The target was a bacterial type II toxin-antitoxin system mRNA interferase toxin of the RelE/StbE family.

Target sequence: MMKKIHSSTSFGKDIERLIKRNKDMEKLKSVIRSLARGEKLDQIHRDHKLTGNYYGCRDCHIESDWLLIYKYDEETLFLIRTGTHSDLFKK

Starting minibinder: EENGKFYFELSPGLYLVIDPKNKTLSFSKDGKIYFVFSGGFDESKLEEAHRIIAQFFPEKASDEFFSRLRKEAKFMIDLYKELFEQ

Backbone model:
Amino acid sequence: MMKKIHSSTSFGKDIERLIKRNKDMEKLKSVIRSLARGEKLDQIHRDHKLTGNYYGCRDCHIESDWLLIYKYDEETLFLIRTGTHSDLFKK
Amino acid sequence: EENGKFYFELSPGLYLVIDPKNKTLSFSKDGKIYFVFSGGFDESKLEEAHRIIAQFFPEKASDEFFSRLRKEAKFMIDLYKELFEQ
Repeated sequence: MMKKIHSSTSFGKDIERLIKRNKDMEKLKSVIRSLARGEKLDQIHRDHKLTGNYYGCRDCHIESDWLLIYKYDEETLFLIRTGTHSDLFKK
Repeated sequence: EENGKFYFELSPGLYLVIDPKNKTLSFSKDGKIYFVFSGGFDESKLEEAHRIIAQFFPEKASDEFFSRLRKEAKFMIDLYKELFEQ
């Protein structure tokens, strides 16, 4: 079963930033495809739950300093944020 | 139904909805669907979406917004094609 995908306004801005930086967006698409299909991520992505301001969300690594913050239920994959640690947690 | 659709949030309560199974693009405002375009996705449909947003949701329209929309829409359309047209 394929989930519907919900993208936040902040995620859209994150995408624009990463495209301007010439990041390999195929890596991000590959992870999003797996998540939308309900597939478990490979351990290399270090997928885990978040706490605090992102309670209920998960974090996985597209690259060592490229994160995807997301959440899901049975029907929907929610794309919250993506970018470097600096992009998402500090300036 | 709703499975496999992409809801691209433009602002709180306003979404661009991509339906790859039916090859449609539409707007959803507060749960209601407005303006359905069919026949696939291309630059003319993105320009028409731009015109509709400027006319009917002018508070959401800016050049920065539409530059972002074009880049994000291309990314998401490519993602959906890979999910549904493989």

All structures and binding outcomes described here were predicted by computer, not measured.

## Step 1: Asp78Asn and Glu82Met

Two acidic residues in the binder's second helix became neutral. The starting design had no reliable placement on the target, so their contacts were unknown. The pair weakened predicted affinity. The variant could not be placed either, leaving the loss unexplained, and the starting design remained the parent sequence.

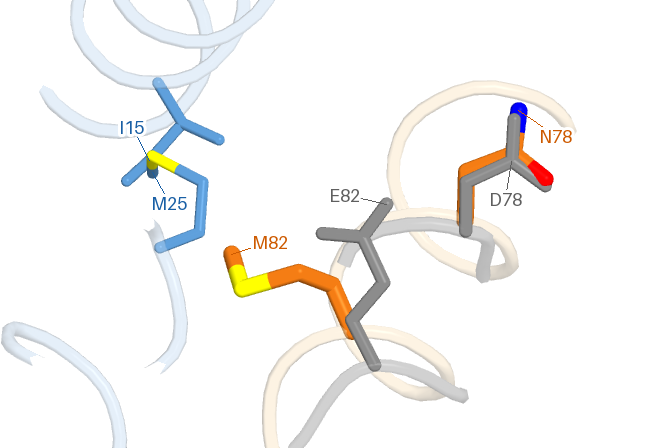
Asp78Asn and Glu82Met near target Ile15 and Met25, with the old binder overlaid on the new pose, old side chains gray, new ones orange and target residues blue. Here and below, any dashes link polar atoms that lie close in one sampled model; a bond that most other predictions lack is treated as absent in the text.

## Step 2: Phe75Ser and Met76Gln

Two hydrophobic residues in the same helix, also without known partners, became polar. Once these mutations were made, the binder was expected to grip more loosely than the parent sequence. Its position remained unresolved. Losing nonpolar surface may have hurt, and both mutations were dropped.

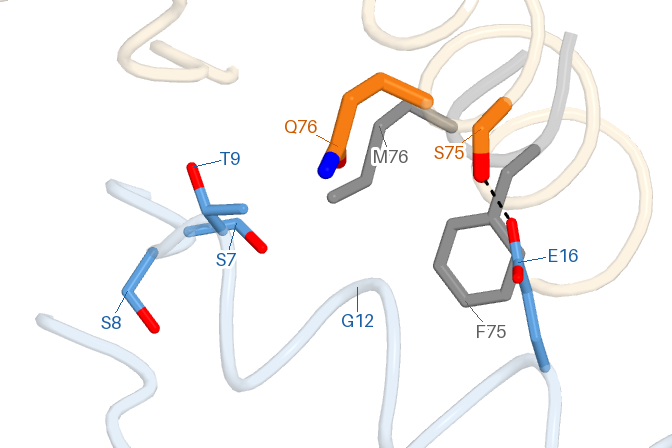
Phe75Ser and Met76Gln near target Ser7, Thr9, Gly12 and Glu16, with the old binder overlaid on the new pose.

## Step 3: Glu72Asn

Glu72, another second-helix residue with unknown contacts, became a shorter, neutral asparagine. Predicted affinity went up, and the binder took a defined position. Asn72 hydrogen-bonded to the backbone of target Gly12 and nestled against Gly12 and Ile15. Glycine leaves a helix's backbone accessible, which probably suited a compact amide. The mutation was kept.

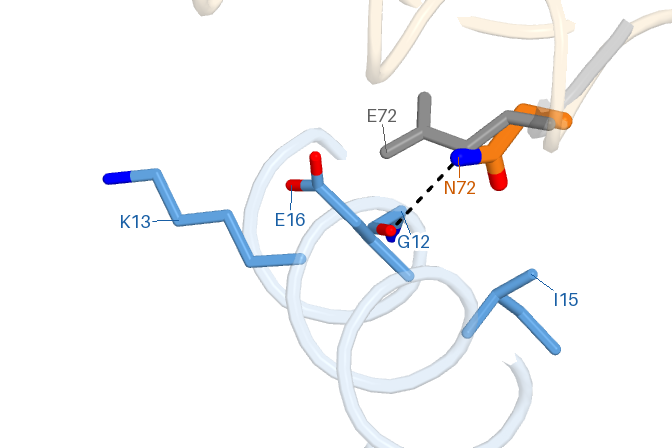
Glu72Asn beside target Gly12, Lys13, Ile15 and Glu16.

## Step 4: Glu9Arg

Glu9, in the binder's first strand, shared a backbone hydrogen bond with target Ser7 and lay against Ser8 and Thr9. With Glu9Arg, the modelled binder gripped far worse and lost its defined position. A longer, oppositely charged side chain may have disturbed the strand pairing. Glu9 stayed.

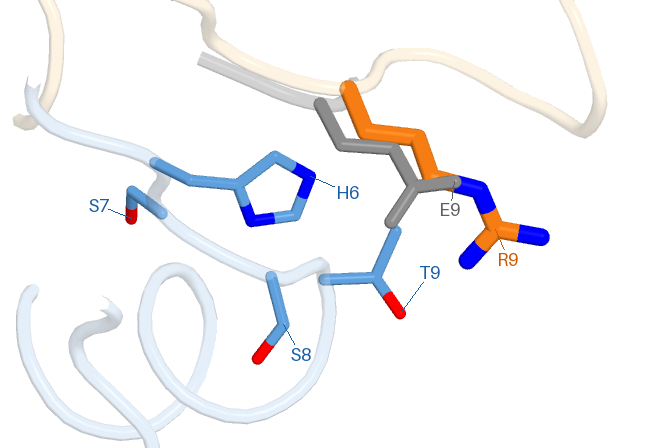
Glu9Arg overlaid on the earlier pose, beside target His6, Ser7, Ser8 and Thr9.

## Step 5: Leu10Met and Leu79Asn

Leu10 in the binder's first strand only grazed target Thr9, while its second-helix Leu79 rested on target Lys29, Ile32 and Arg33. The predicted effect of mutating both was much weaker binding, with no dependable placement. Putting a polar amide against that largely nonpolar surface was the likelier cause, though it was not tested alone. Neither mutation was kept.

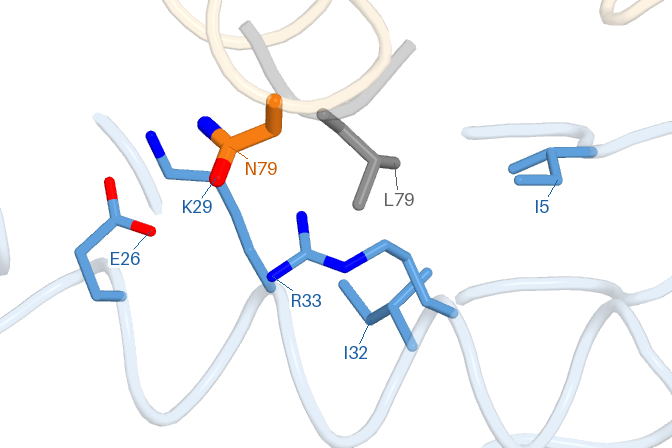
Leu79Asn overlaid on the earlier pose, near target Lys29, Ile32 and Arg33.

## Step 6: Arg68Asp and Asn72His

Both sites lay in the binder's second helix. Arg68 touched target Gly12 and Lys13 and formed a salt bridge with Glu16, while Asn72 held the Gly12 backbone. The mutations sharply weakened predicted affinity and left the pose uncertain. Aspartate could have repelled target Glu16, and histidine could have crowded Gly12. Both were discarded.

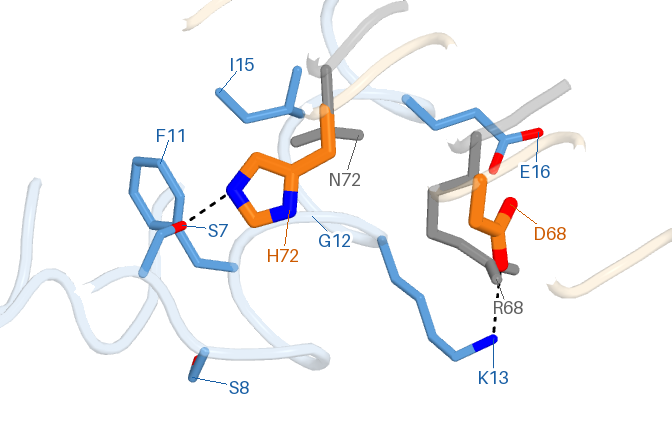
Arg68Asp and Asn72His near target Gly12, Lys13, Ile15 and Glu16.

## Step 7: Phe75Leu and Leu83Ser

Further along that helix, Phe75 sat among target Ile15, Met25, Leu28, Lys29 and Ile32, and Leu83 met target Met2 and Arg33. Once both were mutated, the computed grip was looser than that of the parent sequence. No clear pose emerged, but the smaller side chains probably buried less nonpolar surface. Neither was retained.

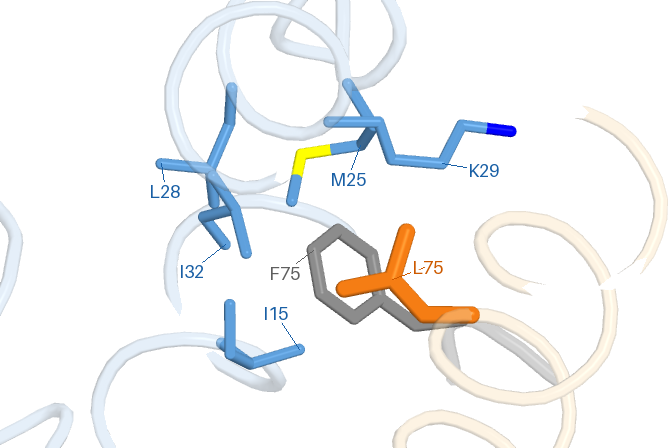
Phe75Leu among target Ile15, Met25, Leu28, Lys29 and Ile32.

## Step 8: Ser11Tyr and Phe75Met

Binder Ser11, in the first strand, brushed target Thr9, while Phe75 occupied its hydrophobic pocket. Predicted affinity for the double mutant fell steeply, and its placement became unreliable. Flexible methionine may have replaced the ring poorly, or tyrosine may have been too bulky. The parent sequence stood.

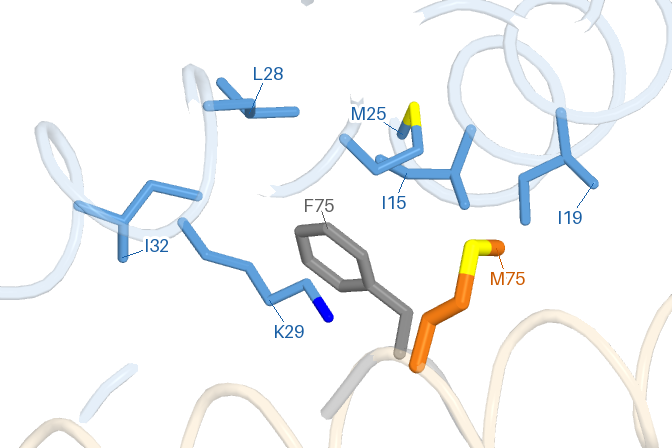
Phe75Met overlaid on the earlier pose, among target Ile15, Ile19, Met25, Leu28 and Ile32.

## Step 9: Glu9Leu and Tyr15Ser

Binder Glu9 paired with target Ser7, and Tyr15, in the binder's second strand, leaned on target His6. With these mutations, the binder was predicted to grip far worse, and its contacts could not be resolved. Either change could have undermined the strand contact, and both were dropped.

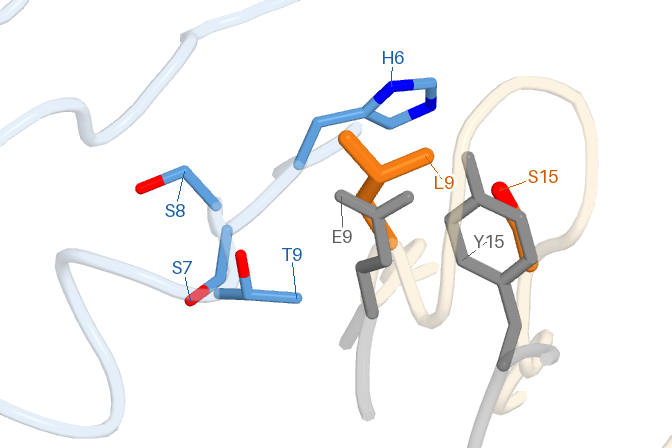
Glu9Leu and Tyr15Ser beside target His6, Ser7, Ser8 and Thr9.

## Step 10: Phe8Leu and Lys74Leu

Phe8 in the binder's first strand skimmed target Ser7 and Gly12, while Lys74 in its second helix had no lasting target contact. The expected effect was stronger binding, and both mutations were kept.

Leu8 only brushed Ser7, and Leu74 found no steady partner, so direct contacts did not explain the gain. The helix may have settled differently: binder Leu79 gained a backbone hydrogen bond to target Arg33 and binder Leu83 reached target Arg37, although binder Asp78 neared the like-charged target Glu26.

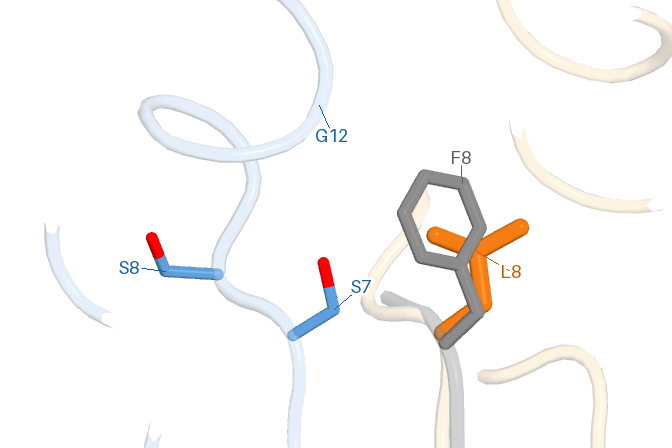
Phe8Leu near target Ser7, Ser8 and Gly12.

## Step 11: Phe75Tyr and Glu82Leu

Binder Phe75 still filled its pocket, and Glu82 formed a salt bridge with target Arg33 while sitting near target Glu26. Mutating both greatly weakened predicted affinity and left no trustworthy pose. Burying a hydroxyl may have been costly, as may removing a polar partner for Arg33. Neither mutation carried forward.

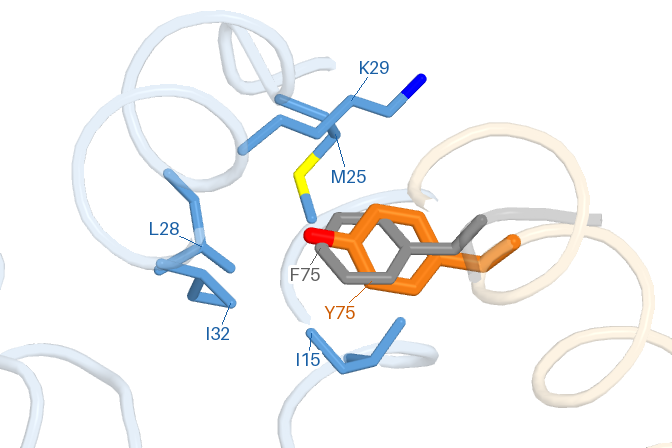
Phe75Tyr among target Ile15, Met25, Leu28, Lys29 and Ile32.

## Step 12: Gly4Leu and Met76Phe

Gly4, in a binder loop, shared a backbone hydrogen bond with target Met2. Met76, in the second helix, just reached the target's Phe11 and Leu79. Once both were mutated, the binder was predicted to grip far more tightly than the parent sequence.

Leu4 lay along target Lys3, Lys4 and Ile5, and Phe76 pressed against target Ser7, Phe11 and Leu79. Binder Lys5 gained a backbone hydrogen bond with target Lys3. Fuller packing probably outweighed the loss of contacts with target Met2 and the backbone bond to Arg33, though neither mutation could be credited alone. Both were kept.

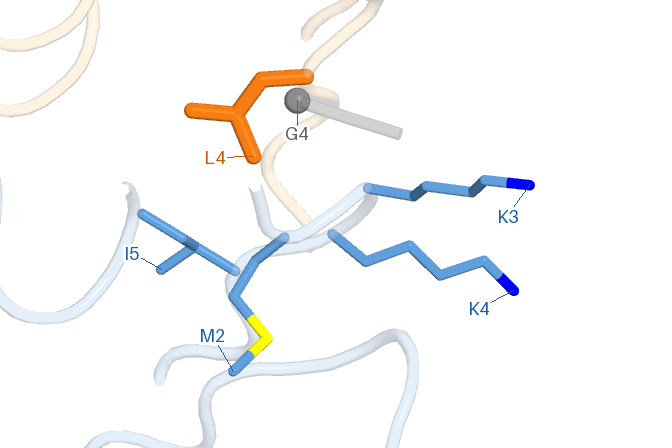
Gly4Leu beside target Met2, Lys3, Lys4 and Ile5.

## Step 13: Leu8Ile

Binder Leu8, in light contact with target Ser7, became its isomer isoleucine. Predicted affinity stayed about the same. Ile8 touched Ser7 just as lightly, which may explain the tie, and new backbone hydrogen bonds from the binder's helix to target Arg33 and Arg37 brought no evident benefit. Leu8 stayed.

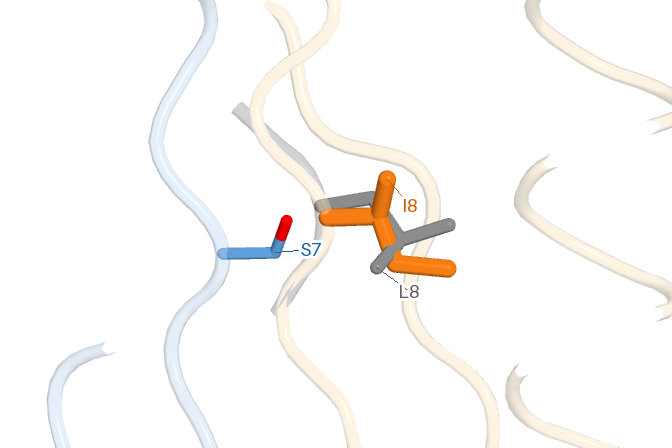
Leu8Ile beside target Ser7.

## Step 14: Leu4Pro and Glu9Ile

Binder Leu4 covered target Lys3 through Ile5. Glu9 paired with target Ser7, touched Ser8 and hydrogen-bonded to the Thr9 backbone. With these mutations, the modelled grip was far worse.

Pro4 touched only target Met2, and Ile9 kept only the Ser7 bond. Despite some new contacts elsewhere, binder Lys5 lost its bond to target Lys3, and binder Tyr15 left target His6. Proline may have distorted the approach to the strand, while isoleucine's side chain cannot hydrogen-bond. Both were discarded.

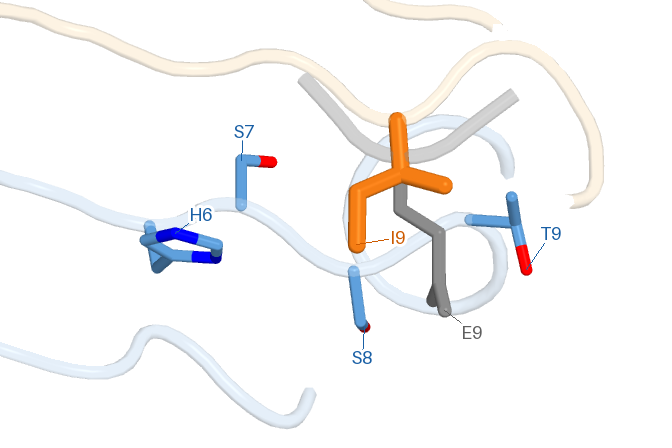
Glu9Ile beside target His6, Ser7, Ser8 and Thr9.

## Step 15: Asn72Lys

Binder Asn72 bonded to the target's Gly12 backbone and touched Ile15. The predicted effect of lysine here was much weaker binding. Lys72 still touched Gly12 but lost the hydrogen bond and the Ile15 contact. Binder Arg68 and Lys71 also lost contact with target Gly12 and Ile19, respectively. As with the original glutamate, a long, charged side chain seemed a poor fit. Asn72 stayed.

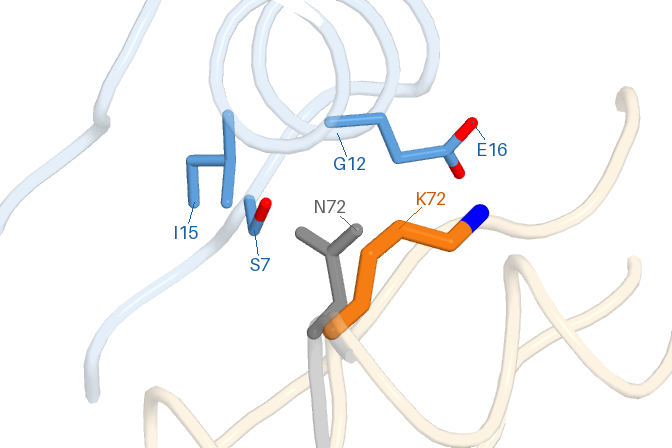
Asn72Lys near target Ser7, Gly12, Ile15 and Glu16.

## Step 16: Glu1Ser and Glu82Ser

Glu1, at the binder's tip, had no persistent target contact, and Glu82 now rested on target Arg33 without a salt bridge. The two serines improved predicted affinity and were kept. Ser1 grazed target Met1, while Ser82 stayed against Arg33 and hydrogen-bonded to it. That bond may have helped, but the mutations were not tested separately.

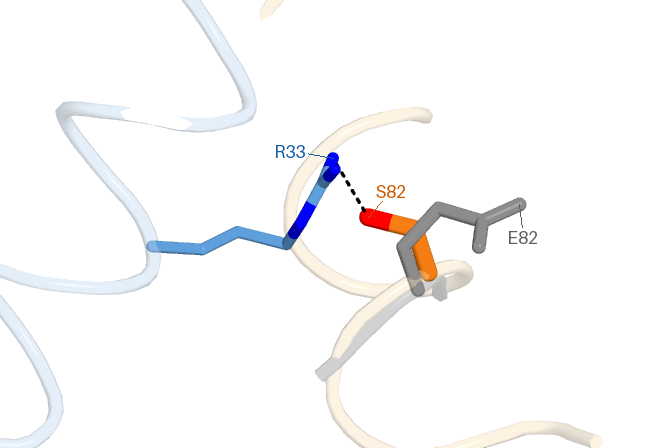
Glu82Ser beside target Arg33.

## What this target wanted

The best design combined Glu1Ser, Gly4Leu, Phe8Leu, Glu72Asn, Lys74Leu, Met76Phe and Glu82Ser. It was predicted to bind far better than the starting design, through a well-defined interface.

Final sequence: SENLKFYLELSPGLYLVIDPKNKTLSFSKDGKIYFVFSGGFDESKLEEAHRIIAQFFPEKASDEFFSRLRKNALFFIDLYKSLFEQ

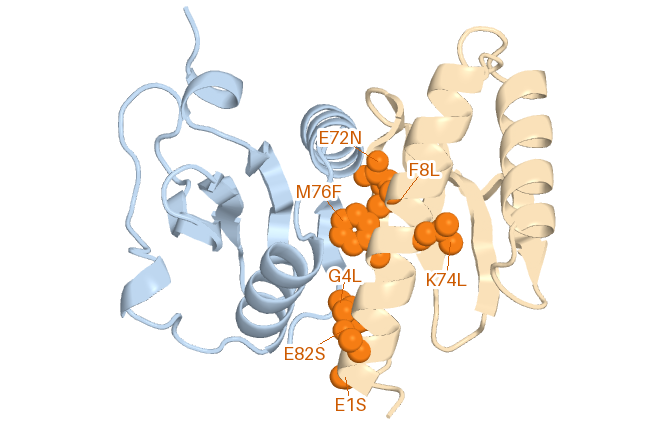
The final complex, with the target pale blue, the binder pale orange and side chains that differ from the start as orange spheres.

The predictions favored a binder that held the target with both a strand and a helix. Binder Lys5, Tyr7 and Glu9 paired their backbones with target Lys3, Ile5 and Ser7. Around that pairing, the favored binder side chains were a hydrophobic Leu4, a Glu9 able to bond to the target's Thr9 backbone, and an aromatic Tyr15 against target His6.

On the binder's helix, the clearest preference was for a small, neutral amide at position 72, facing target Gly12. The predictions also favored phenylalanines at 75, in the pocket around target Ile15 and Ile32, and at 76, against target Phe11. Leucines at 79 and 83 extended the packing, binder Arg68 paired with target Glu16, and a small, polar Ser82 met target Arg33. These preferences rested on paired mutations and were less certain.

The predictions argued against long, charged residues at binder position 72 and arginine at 9. More tentatively, they disfavored proline at 4, hydrophobic residues at 9, an acid at 68, polar replacements for the helix's interface leucines, and every tested substitute for Phe75.